Researcher: How does a nanobody grip a patch where acidic and basic side chains sit among hydrophobic ones, on helices and an adjoining loop? The target is a putative XRE family transcriptional regulator from Lactococcus, possibly just one domain of it.

Target sequence: MTNETLPLKKHRLLHDLTQKQVAEKIGVSKEAVSNWERGLTFPTPPNIDKLCELYDTNYTLINFYPNIPFNGISKHLTT

Starting nanobody, numbered sequentially rather than by an antibody scheme: QVQLVESGGGLVQAGGSLTLSCVASGRTDSLRRMGWFRQAPGKEREFVAAISRLLGLANYADSVKGRFTISRDDAKNTVYLQMNSLKPEETAVYYCAASNHPSRRNSESIYQYWGQGTQVTVSS

Predicted starting complex, target first:
Amino acid sequence: MTNETLPLKKHRLLHDLTQKQVAEKIGVSKEAVSNWERGLTFPTPPNIDKLCELYDTNYTLINFYPNIPFNGISKHLTT
Amino acid sequence: QVQLVESGGGLVQAGGSLTLSCVASGRTDSLRRMGWFRQAPGKEREFVAAISRLLGLANYADSVKGRFTISRDDAKNTVYLQMNSLKPEETAVYYCAASNHPSRRNSESIYQYWGQGTQVTVSS
Repeated sequence: MTNETLPLKKHRLLHDLTQKQVAEKIGVSKEAVSNWERGLTFPTPPNIDKLCELYDTNYTLINFYPNIPFNGISKHLTT
Repeated sequence: QVQLVESGGGLVQAGGSLTLSCVASGRTDSLRRMGWFRQAPGKEREFVAAISRLLGLANYADSVKGRFTISRDDAKNTVYLQMNSLKPEETAVYYCAASNHPSRRNSESIYQYWGQGTQVTVSS
């Protein structure tokens, strides 16, 4: 059985939101949102809950660990 | 273990206004969504309005948009439904409902906790 998840960036784009708009709604910096989406940092549990409310989803449908570019250039993106 | 207690129901004339309250008690810190459903005699229970607990995002059934307003008081674990311009067809038992899921979906199935209901009667 396949569980399909989406990275944070895809959830945001489905709602036509910019990183700045998400940051304002969650109460964090735009840089925090960017870093979460790039996999450089991980949101705290309270911020995960707010993201789920904002994106109308639950944490089991979010991929928090997107593929990291191999050799710093290549990307392995799913969906 | 969450208990929901509705209040504020009653008899009101068409065109009138009424405010419903729902107080949550018990293990409320895990609640992520609270809202209202209603059931008229002989009809299925239908969604009215809901509000998310963390961001305060509200959504409404099309039939009540612009007339009903849902709000919350997190300090009291209470949600309110302000109903304006009431119509006789809105006569129903109004149920408070709550969920641990953050989704804003209107489906009855995501709501885990239910109150006993409060009667609203709108006379013509």

Modeller: All structures and outcomes here are computed, not measured. Initially, the binder's CDR2 gathers around the target's helical E53, R32 in CDR1 forms a salt bridge with target D49, and CDR3 reaches the target's loop at D56.

Researcher: What does the binder's L55→E/P102→L do, in CDR2 and CDR3 respectively?

Modeller: It is predicted to bind worse, and no reliable pose emerges. L55 originally packs against target K50, E53 and L54, and P102 against C52 and E53. A new carboxylate near E53 could be repelled, but either substitution may be responsible.

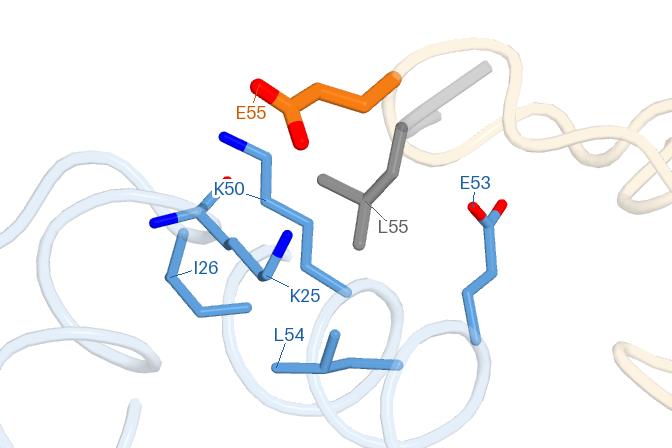
L55→E, laid onto the earlier pose near target K50, E53 and L54, with the old side chain gray, the new one orange and target residues blue. Here and below, any dashes link polar atoms that lie close in one sampled model; only those that persist from model to model count as bonds in the text.

Researcher: And the binder's L54→I/R104→V, again spanning CDR2 and CDR3?

Modeller: Predicted binding is about the same. Isoleucine preserves leucine's packing on target D49, K50 and E53. Valine gives up arginine's hydrogen bonds and only grazes target D56, which suggests those bonds are dispensable here.

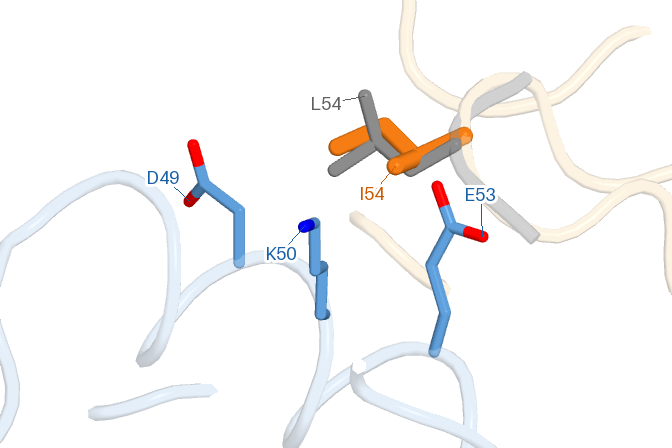
L54→I beside target D49, K50 and E53.

Researcher: What about P102→F/R105→G, both in CDR3?

Modeller: The prediction hardly moves. Phenylalanine rests on target C52 and E53 as proline does, and position 105 only brushes target D56 either way. The binder's R32 salt bridge and hydrogen bonds from S103 and R104 disappear without an evident net cost.

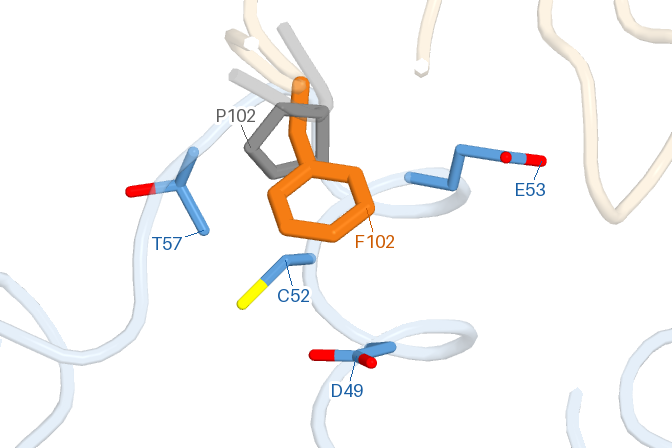
P102→F among target D49, C52, E53 and T57.

Researcher: Suppose the binder takes a polar side chain, with L54→N.

Modeller: This mutant is predicted to bind about as well as the start. Asparagine trades packing on target D49 and K50 for an extra hydrogen bond to E53, while the binder's R104 loses its bonds to the target backbone. Gains and losses may cancel.

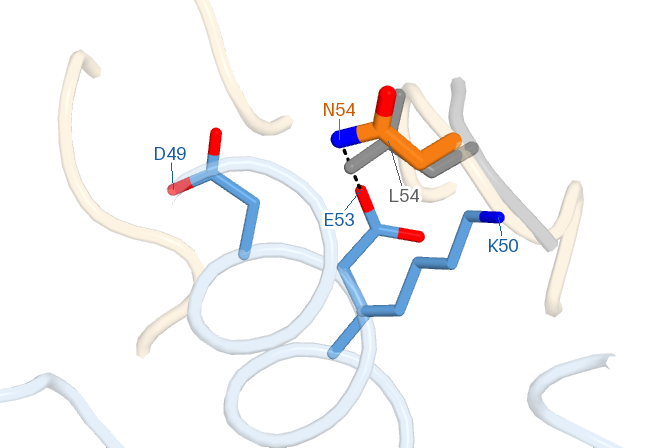
L54→N near target D49, K50 and E53.

Researcher: And an aromatic ring there, L54→F?

Modeller: It is predicted to bind better and becomes the current lead. Phenylalanine keeps the backbone hydrogen bond to target E53 and packs on D49 and E53, though no longer on K50. The contacts alone don't explain the gain, but a flat ring may cover the carbon portions of those side chains more snugly.

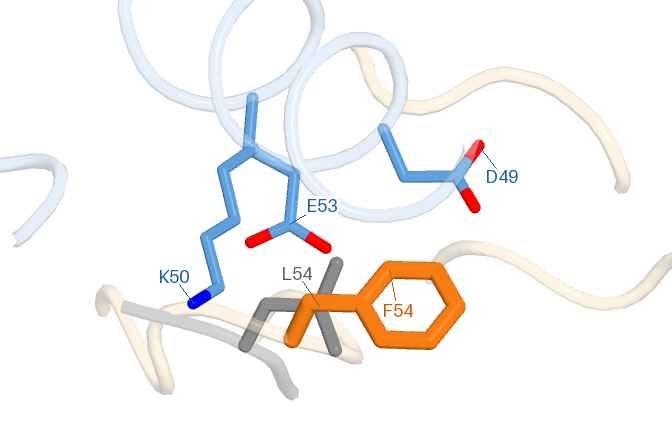
L54→F alongside target D49, K50 and E53.

Researcher: With F54 in the binder, how does L55→M/P102→A fare?

Modeller: Worse binding is predicted. Methionine reaches target K25 and I26 and retains K50 and E53, but leaves target L54. Alanine keeps proline's contacts. Both substitutions add flexibility, which could be costly, though their effects can't be separated.

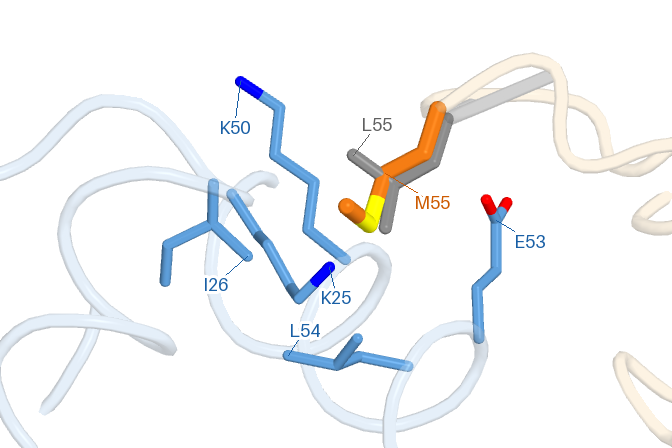
L55→M among target K25, I26, K50, E53 and L54.

Researcher: What happens with S52→D/F54→L in CDR2?

Modeller: The mutant is predicted to bind far worse, with no dependable pose. In the current lead, S52 hydrogen-bonds to target E53. Aspartate would plausibly set one negative charge against another, and the favorable ring at binder position 54 goes too.

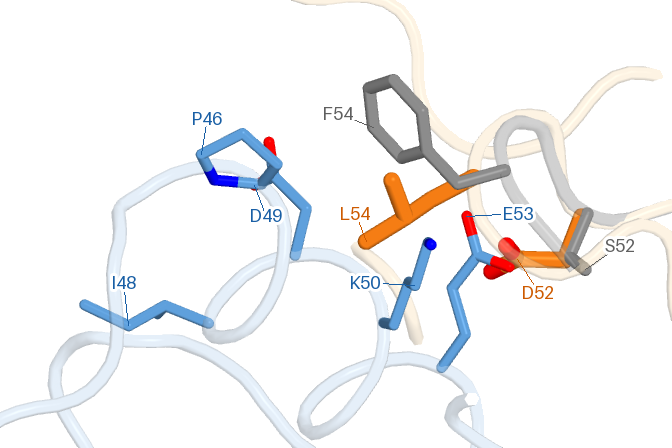
S52→D/F54→L, laid onto the earlier pose near target D49, K50 and E53.

Researcher: And S52→V alone in the binder?

Modeller: That is predicted to bind worse. Valine still packs on target E53 but has no hydroxyl to donate a hydrogen bond. Since this is the only substitution, the lost bond is the likeliest cause.

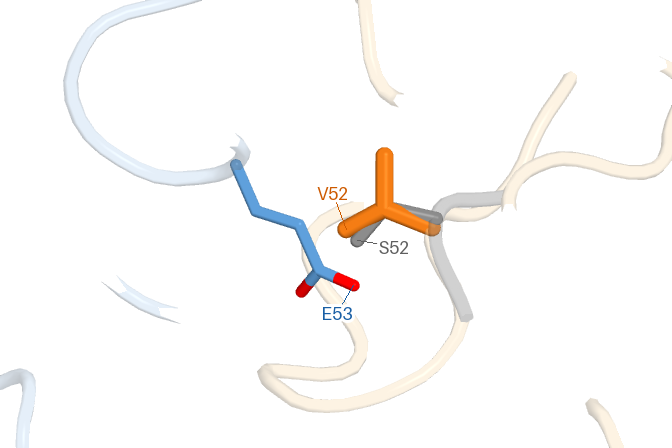
S52→V next to target E53.

Researcher: How about S52→N/L55→W, both in CDR2?

Modeller: Predicted binding is far worse, and the complex has no convincing arrangement. Asparagine can donate a hydrogen bond but may not match serine's geometry at target E53. Tryptophan may be too bulky for leucine's place against target K50 and L54. Either could be the problem.

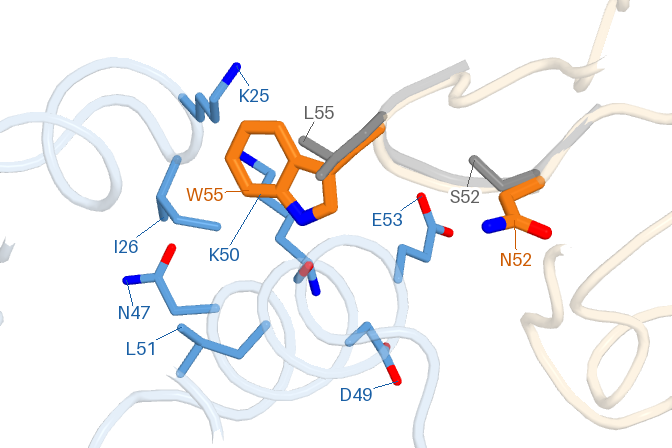
S52→N/L55→W, laid onto the earlier pose near target K25, I26, K50 and E53.

Researcher: What does S52→T/S103→I do, in CDR2 and CDR3?

Modeller: This pair is predicted to bind better, so it becomes the current lead. Threonine retains the hydrogen bond and packing with target E53. Isoleucine exchanges serine's hydrogen bond to target D56 for packing along D56, T57 and N58. That broader coverage may help, although neither substitution is seen alone.

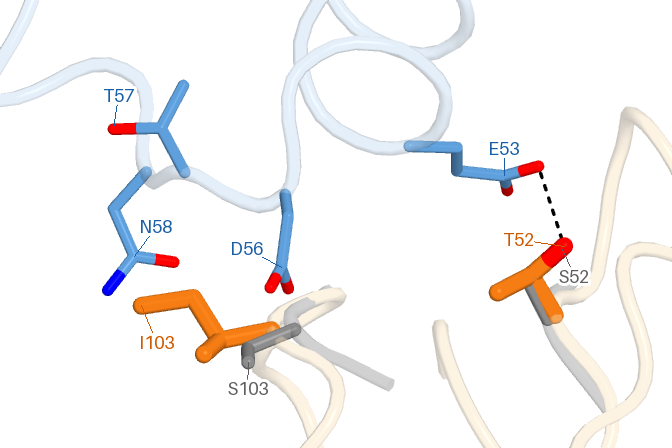
S52→T/S103→I with target E53, D56, T57 and N58.

Researcher: And removing a charge from CDR3, with E108→A?

Modeller: Binding is predicted to be essentially unchanged. Neither side chain makes lasting contact with the target, so the charge probably matters little. The current lead keeps E108.

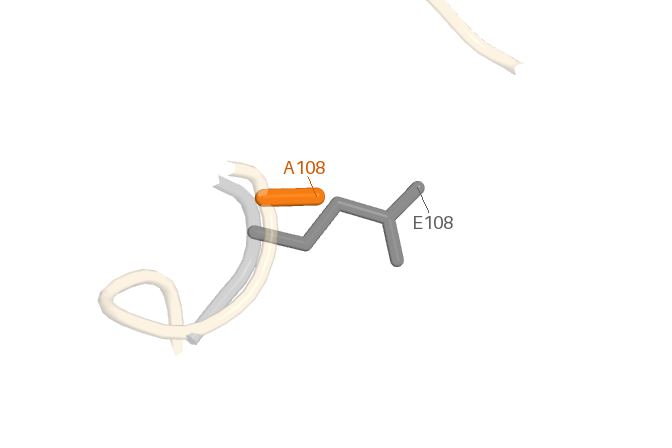
E108→A, with no target residue close enough to be drawn.

Researcher: What about the CDR2 neighbors R53→N/F54→Y?

Modeller: They are predicted to bind far worse. Both keep their backbone hydrogen bonds to target E53, and tyrosine adds packing on K50, while the binder's P102 loses touch with E53. These small shifts don't account for so large a drop. Losing a positive charge near an acidic patch, or accommodating tyrosine's hydroxyl, might contribute.

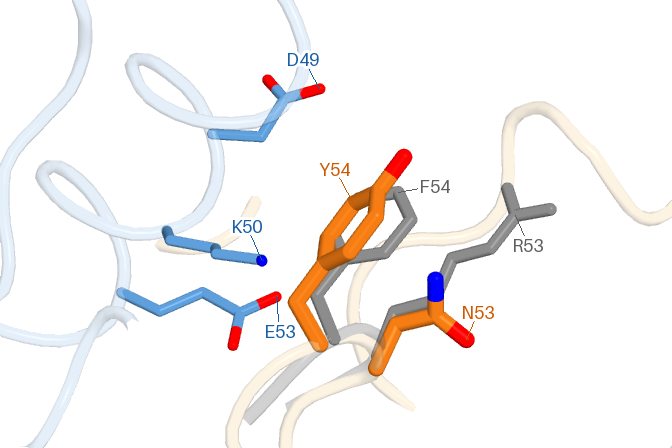
R53→N/F54→Y near target D49, K50 and E53.

Researcher: And R32→G/R104→K, in CDR1 and CDR3?

Modeller: The prediction is for far worse binding. Glycine abolishes the salt bridge to target D49. Lysine keeps the backbone bond and packing at target D56, but not arginine's salt bridge there. The binder's L55 also comes off target E53, while its L57 gains contact with target L54. Earlier mutants tolerate losing the R32 bridge or the R104 side chain, so the combined loss, or glycine loosening CDR1, may be what matters.

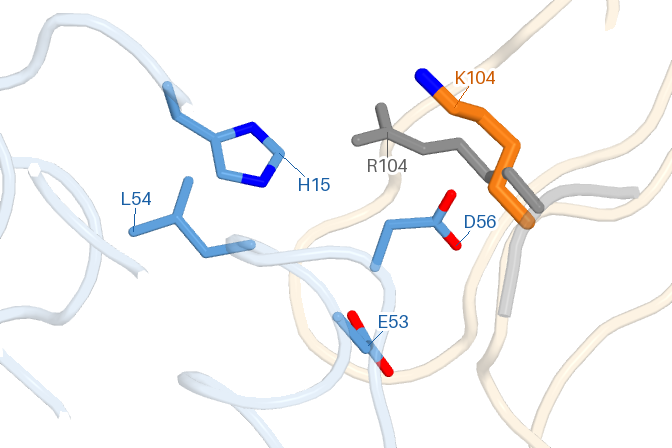
R104→K near target H15, E53, L54 and D56.

Researcher: How does L57→I/N100→L fare, in CDR2 and CDR3?

Modeller: It is predicted to bind better and is carried forward as the current lead. The binder's L57 only skims target E53 and L54 by this stage, whereas isoleucine packs on E53. Position 100 has no persistent target contact before or after. Closer packing or an indirect effect on CDR3 could explain the gain.

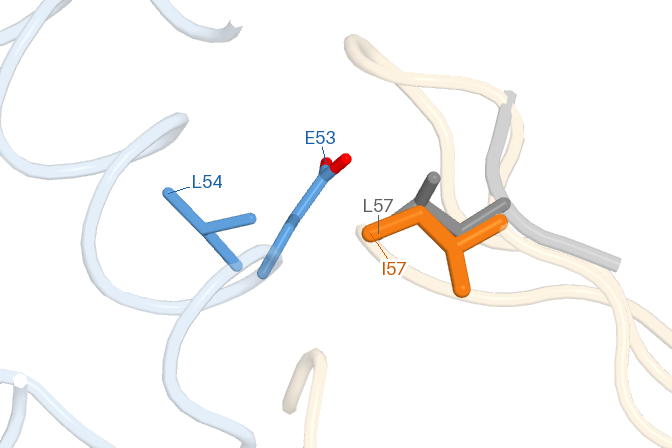
L57→I beside target E53 and L54.

Researcher: In that background, what of the binder's F54→L/H101→N?

Modeller: Far worse binding is predicted. Leucine regains target K50, and binder I57 picks up target L54, but CDR3 loosens. Position 101 loses its faint contact with target N58, P102 leaves C52, and R104 loses packing on D56 and its bond to the E53 backbone. Losing the ring probably contributes, though H101→N may too.

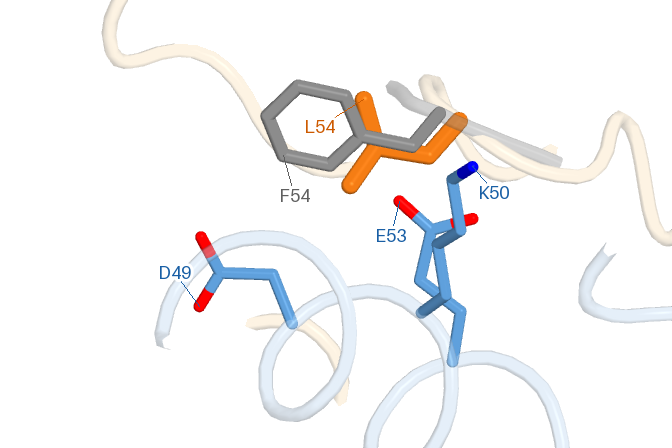
F54→L against target D49, K50 and E53.

Researcher: And F54→L/P102→Y in the binder?

Modeller: This is also predicted to bind far worse. Leucine again adds target K50, and binder I57 touches target L54. Tyrosine keeps proline's contacts and hydrogen-bonds to target D49, but the binder's R32 loses its bridge to D49 and I103 leaves target N58. Tyrosine may displace R32, and the F54 ring is missing as well.

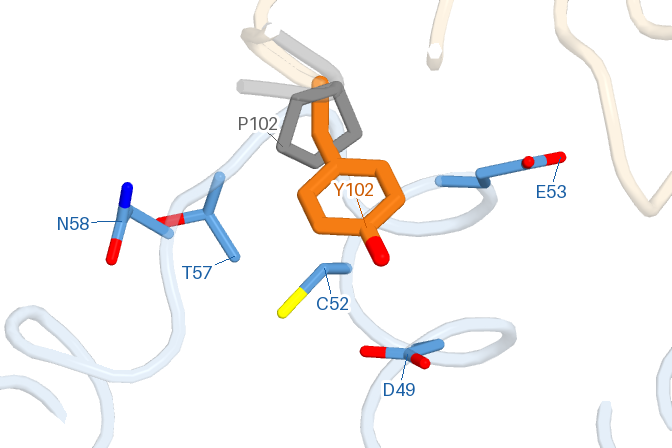
P102→Y among target D49, C52, E53, T57 and N58.

Researcher: Which design comes out best overall?

Modeller: The one carrying S52→T/L54→F/L57→I/N100→L/S103→I. It is predicted to bind far better than the start, with moderate confidence in the modelled interface.

Final sequence: QVQLVESGGGLVQAGGSLTLSCVASGRTDSLRRMGWFRQAPGKEREFVAAITRFLGIANYADSVKGRFTISRDDAKNTVYLQMNSLKPEETAVYYCAASLHPIRRNSESIYQYWGQGTQVTVSS

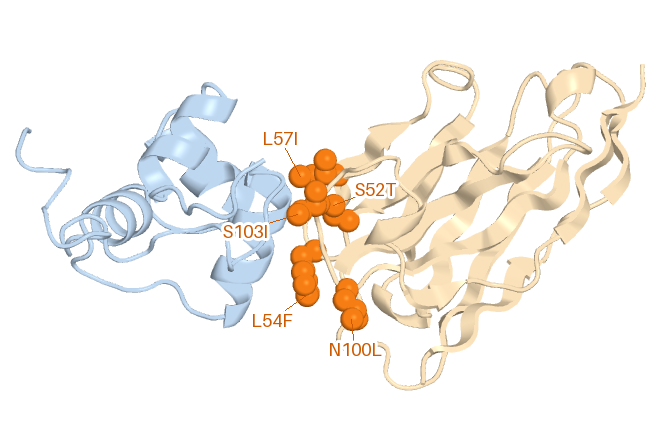
The whole final complex, with the target pale blue, the binder pale orange and side chains that differ from the start as orange spheres.

Researcher: So what does this target want from a binder?

Modeller: The predictions favor a CDR2 wrapped around target E53, with backbone hydrogen bonds from binder positions 53 to 55 and a small hydroxyl side chain, serine or threonine, at 52. Phenylalanine at binder 54, covering target D49 and E53, is the one gain traced to a single substitution. Leucine suits binder 55, and isoleucines at 57 and 103, packing on target E53 and the T57–N58 loop respectively, each belong to a favorable pair, the former with L100. The best design also keeps P102 against target C52, R53 in CDR2, and R32 and R104 opposite target D49 and D56.

The predictions argue against removing the hydroxyl at binder 52, giving up F54, or replacing R32 and R104 together. Acidic residues near target E53 and substitutions for binder L55 also look unfavorable, though that evidence comes only from paired changes.